User: How can a nanobody grip a site where greasy strand residues lie among lysines, whose charged tips need water or a polar partner? The target is Modifier of suppressor tRNAs, possibly one domain of it.

Target sequence: MYDVKRVIEICEEAYEKVEVVDMGNYTKIKTFYTKVCFFDEPCEMVCEYIVGVMESGIVVTRFKDKRMMVFKTIEEFSYWVGA

Starting nanobody: QVQLVESGGGLVQPGGSLRLSCAASGFTFSDADMNWYRQVPGQGLEWVTSIDYDGGTTYADSVKGRFTVSRDNPKSTVSLQMNSLKPEDTGVYYCMANNDDDIDGFHWGQGTQVTVSS

Modelled complex:
């Protein structure tokens, strides 16, 4: 069983904003970054990664990308986030 | 609210068959790629098979020729026919939907247990 709080902390330290949703059977963490804006336009936040903390692994996909990365440990996930 | 509910798992002897079903709701099913993953004891999540929105299928080498994935868009279901089951197929099977139109990116079911044992 994964420490969901630890995964959330890793995401919060690495990404500008996260949203956490309890799906019941897994925790979904959406990460966001600020899109670069023109001179006088406000910056827009867009979703970058979607992380799922499953009983069986930590899964990650990039927003609007069908490819999925699977991490077996929080350490592997943490290394990926820092790379 | 997106929901994926797997069913059809159970205990079966080697060489036997099972048919898994995944009932989907809360999204446009006909636009989604549908996937089966499994959690094998001692290993992480493993991709098993995919069926894309237009019906194209792909399979992991370990299941080719034994497993057949299908979808029924009017009923919003995807099915996995598993034949010639082996002890190595034991695991929790998850249905997963990936839909580019959905801001959430992916949705996972709760899983159904398949046990292949003498």
């Amino acid at each position: 069983m994964y420490d969901v709080k630890r995964v959330i902390e890793i995401c919060e330290e690495a990404y500008e904003k996260v949203e956490v949703v309890d799906m019941g059977n897994y925790t979904k963490i959406k990460t966001f970054y600020t899109k670069v804006c023109f001179f006088d336009e406000p910056c827009e936040m867009v979703c970058e990664y979607i992380v799922g903390v499953m009983e069986s692994g930590i899964v990650v996909t990039r927003f609007k990308d069908k490819r999925m990365m699977v991490f077996k440990t929080i350490e592997e996930f943490s290394y990926w986030v820092g790379a | 609210q997106v929901q994926l509910v797997e069913s059809g798992g159970g205990l079966v002897q080697p060489g036997g068959s099972l048919r898994l079903s995944c009932a989907a709701s809360g999204f446009t099913f006909s636009d989604a790629d549908m996937n089966w993953y499994r959690q094998v004891p001692g290993q992480g999540l493993e991709w098993v098979t995919s069926i894309d929105y237009d019906g194209g299928t792909t399979y992991a080498d370990s299941v080719k020729g034994r497993f057949t994935v299908s979808r029924d868009n009017p009923k919003s279901t995807v099915s996995l026919q598993m034949n010639s089951l082996k002890p190595e197929d034991t695991g929790v099977y998850y249905c997963m939907a990936n839909n580019d139109d959905d801001i959430d990116g992916f949705h996972w079911g709760q899983g159904t247990q398949v046990t292949v044992s003498s």

Advisor: It has to cover nonpolar surface while accommodating those charges. All structures and binding effects here are computed, with no experimental measurement behind them. Numbering is sequential along each chain, without an antibody scheme. Each trial makes substitutions in the reference, the best binder so far.

User: What happens in CDR3 with tryptophan in place of Asn98, glutamate in place of Asp100 and tryptophan in place of Gly105?

Advisor: The trial comes out far behind in the prediction. Asp100 rests against target Lys66 in the reference, while the other two only graze the target. The variant has no reliable pose, so crowding by the tryptophans is just a possibility.

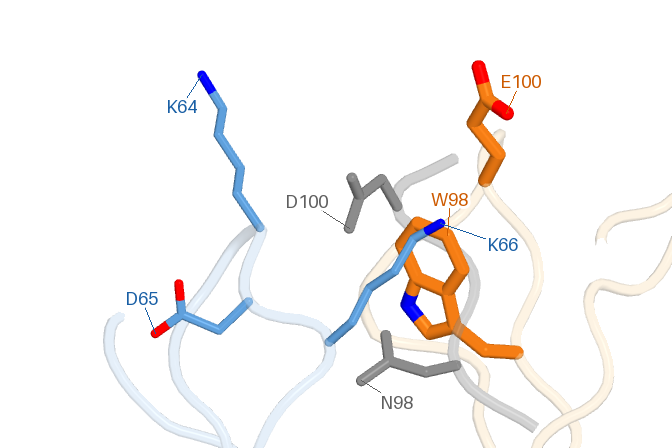
Glutamate in place of Asp100 and tryptophan in place of Asn98 near target Lys64, Asp65 and Lys66, with old side chains gray, new ones orange and target residues blue. Each close-up shows one of several predicted models, with close polar atoms joined by dashes; the description keeps to bonds found in a majority of the models.

User: And aspartate in place of Asn98, with proline in place of Ile103?

Advisor: This pair is expected to hurt badly. Binder Ile103 normally lies against target Phe63, but the variant cannot be placed confidently, and neither substitution can be singled out.

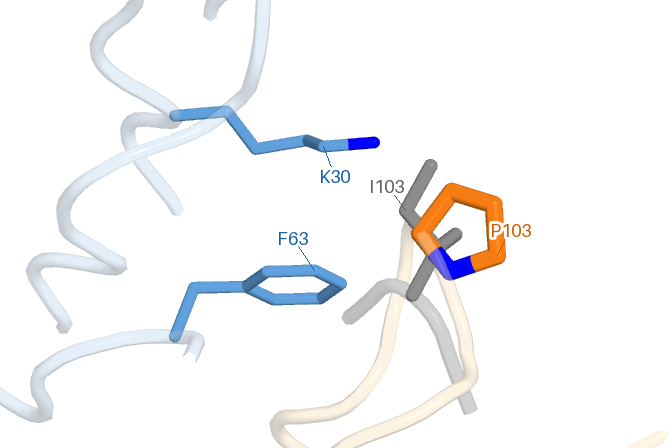
Proline in place of Ile103, with target Lys30 and Phe63.

User: What about valine in place of Ile103 and glutamate in place of Gly105?

Advisor: It falls far behind in the prediction, without a dependable pose. Valine might reach target Phe63 less well, or glutamate might sit poorly beside nonpolar target Ile50.

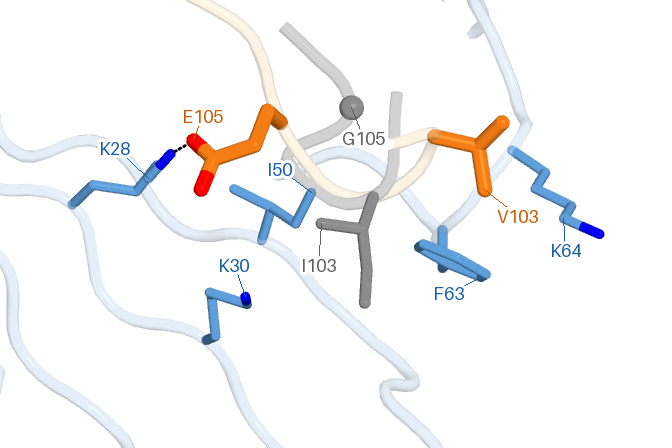
Valine in place of Ile103 and glutamate in place of Gly105, with target Lys28, Lys30, Ile50 and Phe63.

User: In CDR1, how does methionine in place of Asp33 fare?

Advisor: It is expected to hurt, and its docking is uncertain. Binder Asp33 forms a salt bridge with target Lys66, which neutral methionine cannot reproduce, suggesting that this charge matters.

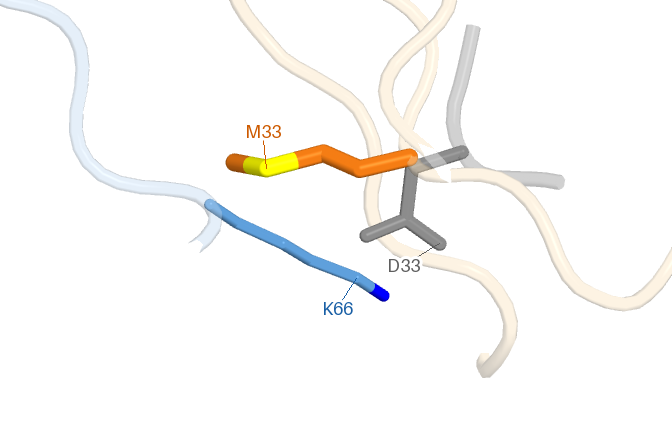
Methionine in place of Asp33, with target Lys66.

User: What about aspartate in place of Asn98, tryptophan in place of Phe106 and tryptophan in place of His107?

Advisor: These come out ahead in the prediction and become the reference. Binder Asp98 and Asp100 both gain salt bridges to target Lys66. Like the phenylalanine, Trp106 covers target Ile50, Val51, Gly52 and Val59 and bonds through its backbone to target Lys28. It gives up target Met68 but reaches target Tyr26 and hydrogen-bonds to target Thr61, plausibly through its ring NH. Trp107 remains peripheral. This trial cannot divide the credit.

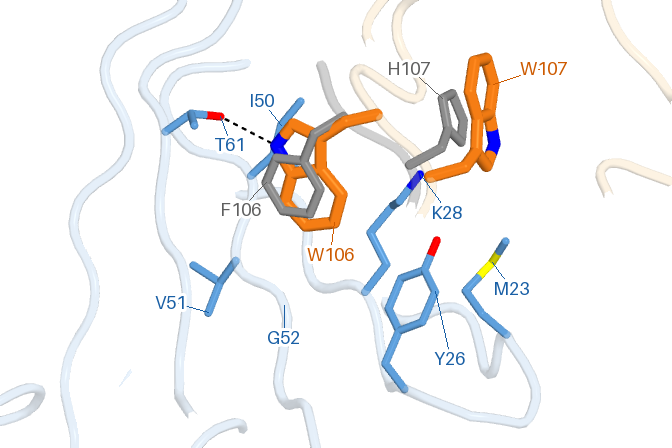
Tryptophan in place of Phe106 and His107, with target Tyr26, Lys28, Ile50 and Thr61.

User: What does histidine in place of Trp107 do alone?

Advisor: The reversal is expected to hurt greatly, leaving no trustworthy pose. Trp107 therefore matters here, although its faint contacts with target Met23, Tyr26 and Lys28 do not explain why.

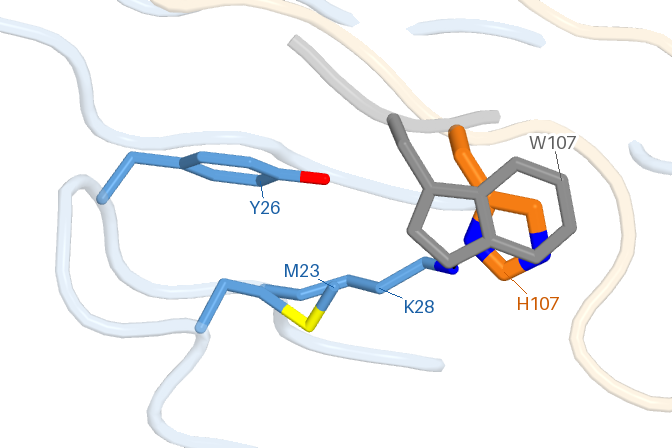
Histidine in place of Trp107, with target Met23, Tyr26 and Lys28.

User: And serine in place of Gly105?

Advisor: The prediction puts it far behind, with no settled pose. Binder Gly105 only brushes target Ile50. Since every variant replacing it fares poorly, the loop may need glycine's small size or backbone freedom.

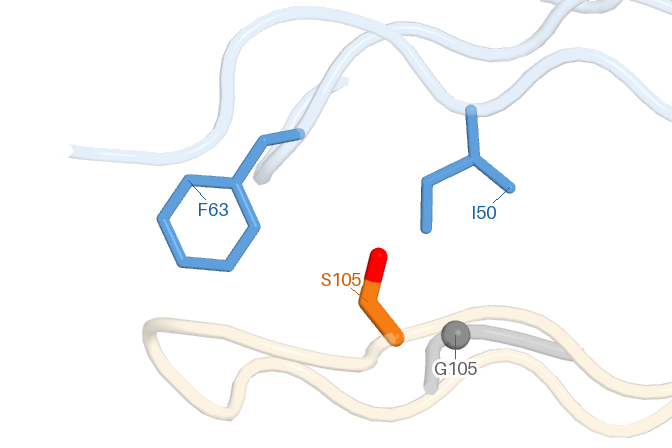
Serine in place of Gly105, with target Ile50 and Phe63.

User: How about leucine in place of Ile103 and tyrosine in place of Trp106?

Advisor: Together they are expected to hurt severely. Tyrosine may fill the tryptophan's patch around target Ile50 and Thr61 poorly, but the pose is unresolved, and leucine beside target Phe63 could also be responsible.

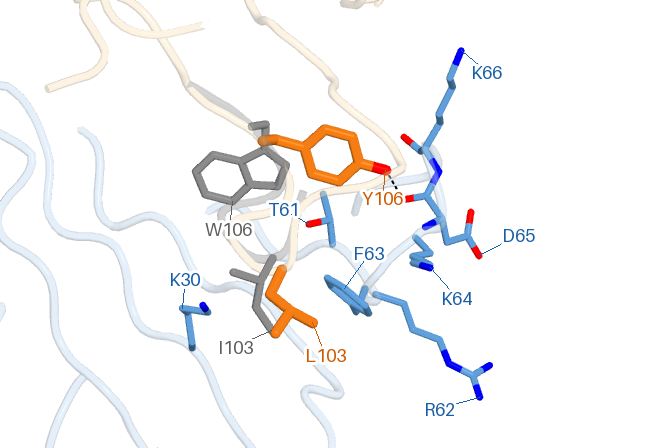
Tyrosine in place of Trp106 and leucine in place of Ile103, with target Lys30, Thr61 and Phe63.

User: What does proline in place of Ile103 do by itself?

Advisor: It is expected to help, and joins the reference. Position 103 trades packing on target Phe63 for a backbone hydrogen bond to target Lys30, while framework Tyr94 gains a hydrogen bond to target Ser56. Proline may stiffen the loop usefully. The same Asp98 and Pro103 fare poorly without Trp106 and Trp107, so context appears to matter.

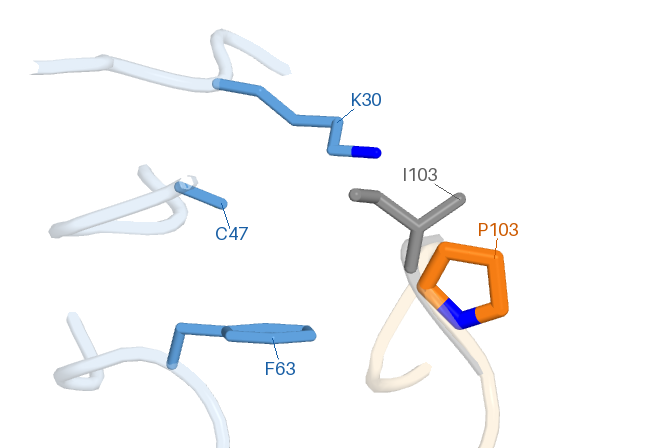
Proline in place of Ile103, with target Lys30, Cys47 and Phe63.

User: What of serine in place of Asp33, glutamate in place of Asp100 and isoleucine in place of Asp102?

Advisor: That combination lands far behind in the prediction and has no confident placement. Binder Asp33 and Asp100 both pair with target Lys66 in the reference, while Asp102 skims target Phe63. Losing the charge at 33 is a plausible but unisolated cause.

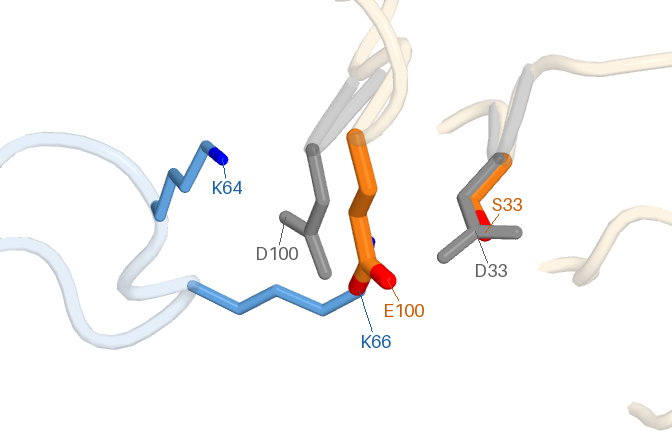
Glutamate in place of Asp100 and serine in place of Asp33, laid onto the earlier design's pose, with target Lys64 and Lys66.

User: And asparagine in place of Ala32, with tyrosine in place of Asp100?

Advisor: The pair comes out ahead in the prediction and is carried forward. Position 100 gives up its salt bridge to target Lys66 and lies against target Lys64, where a ring can cover the lysine's hydrocarbon stem. Binder Asp101 gains a salt bridge to that lysine, and Pro103 settles onto target Cys47 and Phe63, though Tyr94 loses target Met54 and Ser56. Position 32 has no lasting target contact either way, but an indirect contribution remains possible.

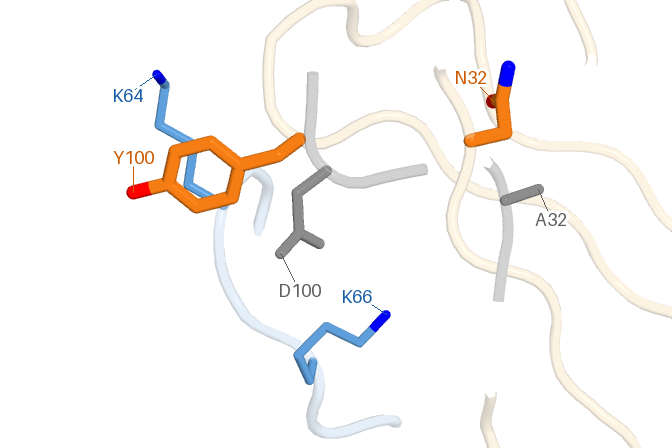
Tyrosine in place of Asp100 and asparagine in place of Ala32, with target Lys64 and Lys66.

User: What about glutamate in place of both Asp33 and Asp102?

Advisor: They are expected to hurt considerably. Glu33 loses the salt bridge to target Lys66, and Glu102 stays marginal beside target Phe63. Despite some new packing, binder Asp98 and Asp101 lose their salt bridges too. The charges are unchanged, so side-chain length seems important.

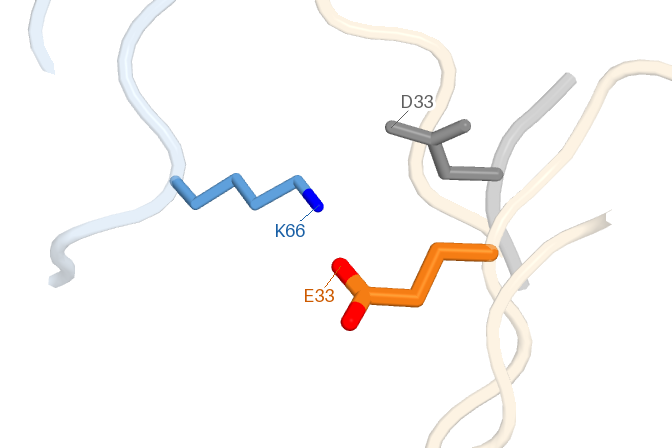
Glutamate in place of Asp33, with target Lys66.

User: How about phenylalanine in place of Asn99, with glutamine in place of both Tyr100 and Asp104?

Advisor: This comes out far behind in the prediction, with no credible pose. It removes the ring against target Lys64 and the charge pairing with target Lys30, and adds bulk near target Phe63. Any of these could contribute.

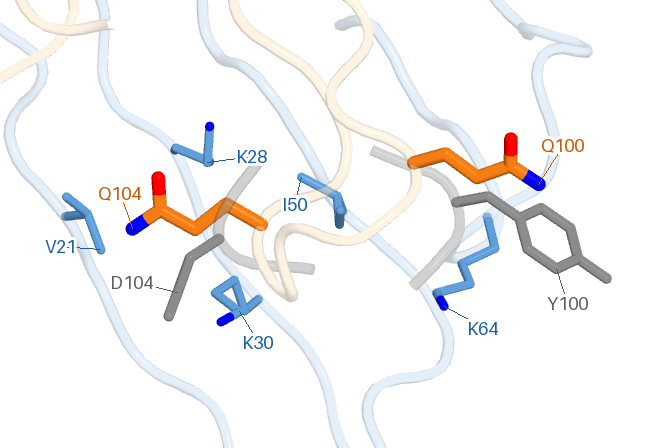
Glutamine in place of Asp104 and Tyr100, with target Lys28, Lys30 and Lys64.

User: And asparagine in place of Asp102, with isoleucine in place of Pro103?

Advisor: The trial is expected to hurt. Asn102 remains marginal, while Ile103 keeps target Cys47 and Phe63 and adds target Lys30 and Phe32. However, binder Asp98 and Asp101 lose their salt bridges, and Trp106 its bond to target Thr61. The extra packing apparently does not compensate.

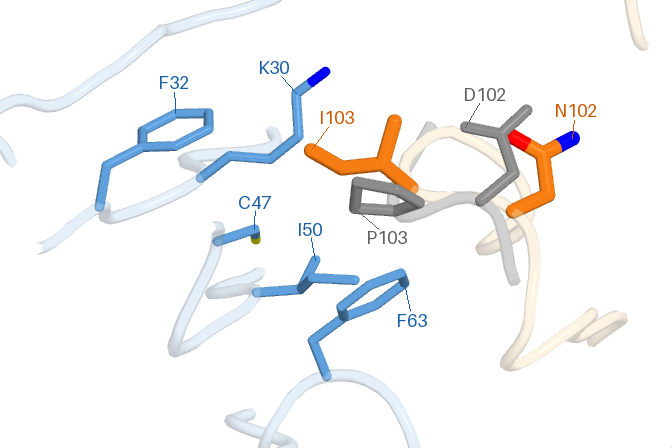
Isoleucine in place of Pro103 and asparagine in place of Asp102, with target Lys30, Phe32, Cys47 and Phe63.

User: What about aspartate in place of Tyr100, isoleucine in place of Pro103 and histidine in place of Trp107?

Advisor: These reversals come out far behind in the prediction. Asp100 touches target Lys64 and Lys66 without a salt bridge, Ile103 again packs broadly, and His107 stays peripheral. Binder Asp101, Asp104 and Trp106 lose polar links to target Lys64, Lys28 and Thr61, respectively, suggesting a less well seated loop.

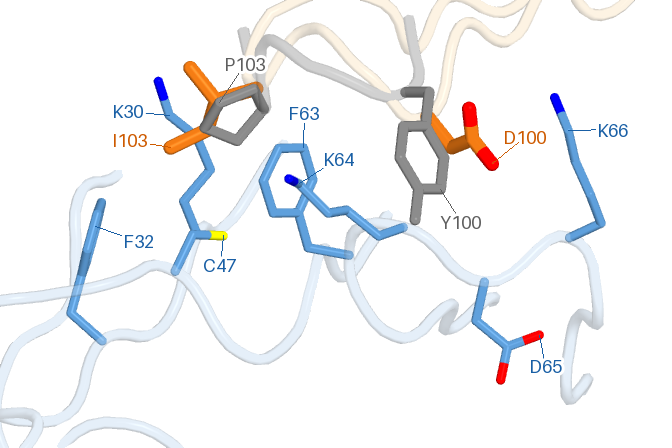
Isoleucine in place of Pro103 and aspartate in place of Tyr100, with target Phe32, Phe63, Lys64 and Lys66.

User: And arginine in place of Tyr100, with glycine in place of Asp101?

Advisor: A large setback: the pair is expected to hurt. Arg100 lies along target Lys64 and Lys66, bringing positive charge close to the latter and probably repelling it. Gly101 cannot pair with target Lys64, and binder Asp98 loses its salt bridge as well.

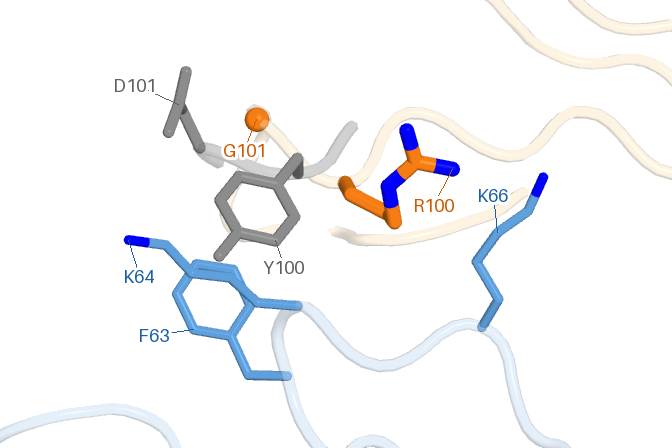
Arginine in place of Tyr100 and glycine in place of Asp101, with target Phe63, Lys64 and Lys66.

User: Which design is best overall?

Advisor: The reference carrying Asn32, Asp98, Tyr100, Pro103, Trp106 and Trp107 comes out far ahead of the start in the prediction, with a confidently modelled interface.

Final nanobody: QVQLVESGGGLVQPGGSLRLSCAASGFTFSDNDMNWYRQVPGQGLEWVTSIDYDGGTTYADSVKGRFTVSRDNPKSTVSLQMNSLKPEDTGVYYCMADNYDDPDGWWWGQGTQVTVSS

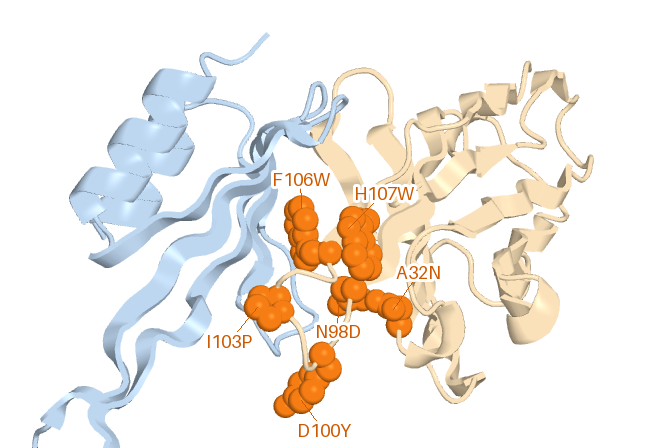
The whole final complex, with the target pale blue, the binder pale orange and side chains that differ from the start as orange spheres.

User: What does this target want from a binder?

Advisor: The predictions favor short acidic side chains facing its lysines: binder Asp33 and Asp98 at target Lys66, Asp101 at target Lys64, and Asp104 at target Lys30. They favor binder Trp106 across the nonpolar strand patch, bonded to target Thr61, and Tyr100 along target Lys64. Binder Gly105, Pro103 and Trp107 seem to support this arrangement, with proline's benefit depending on context. Framework Trp108, never varied, covers target Tyr26, Met54 and Met68.

They disfavor replacing Gly105 and, mostly from combined substitutions, neutralizing or lengthening the paired aspartates, putting positive charge near target Lys66, and gaining packing at the cost of polar links.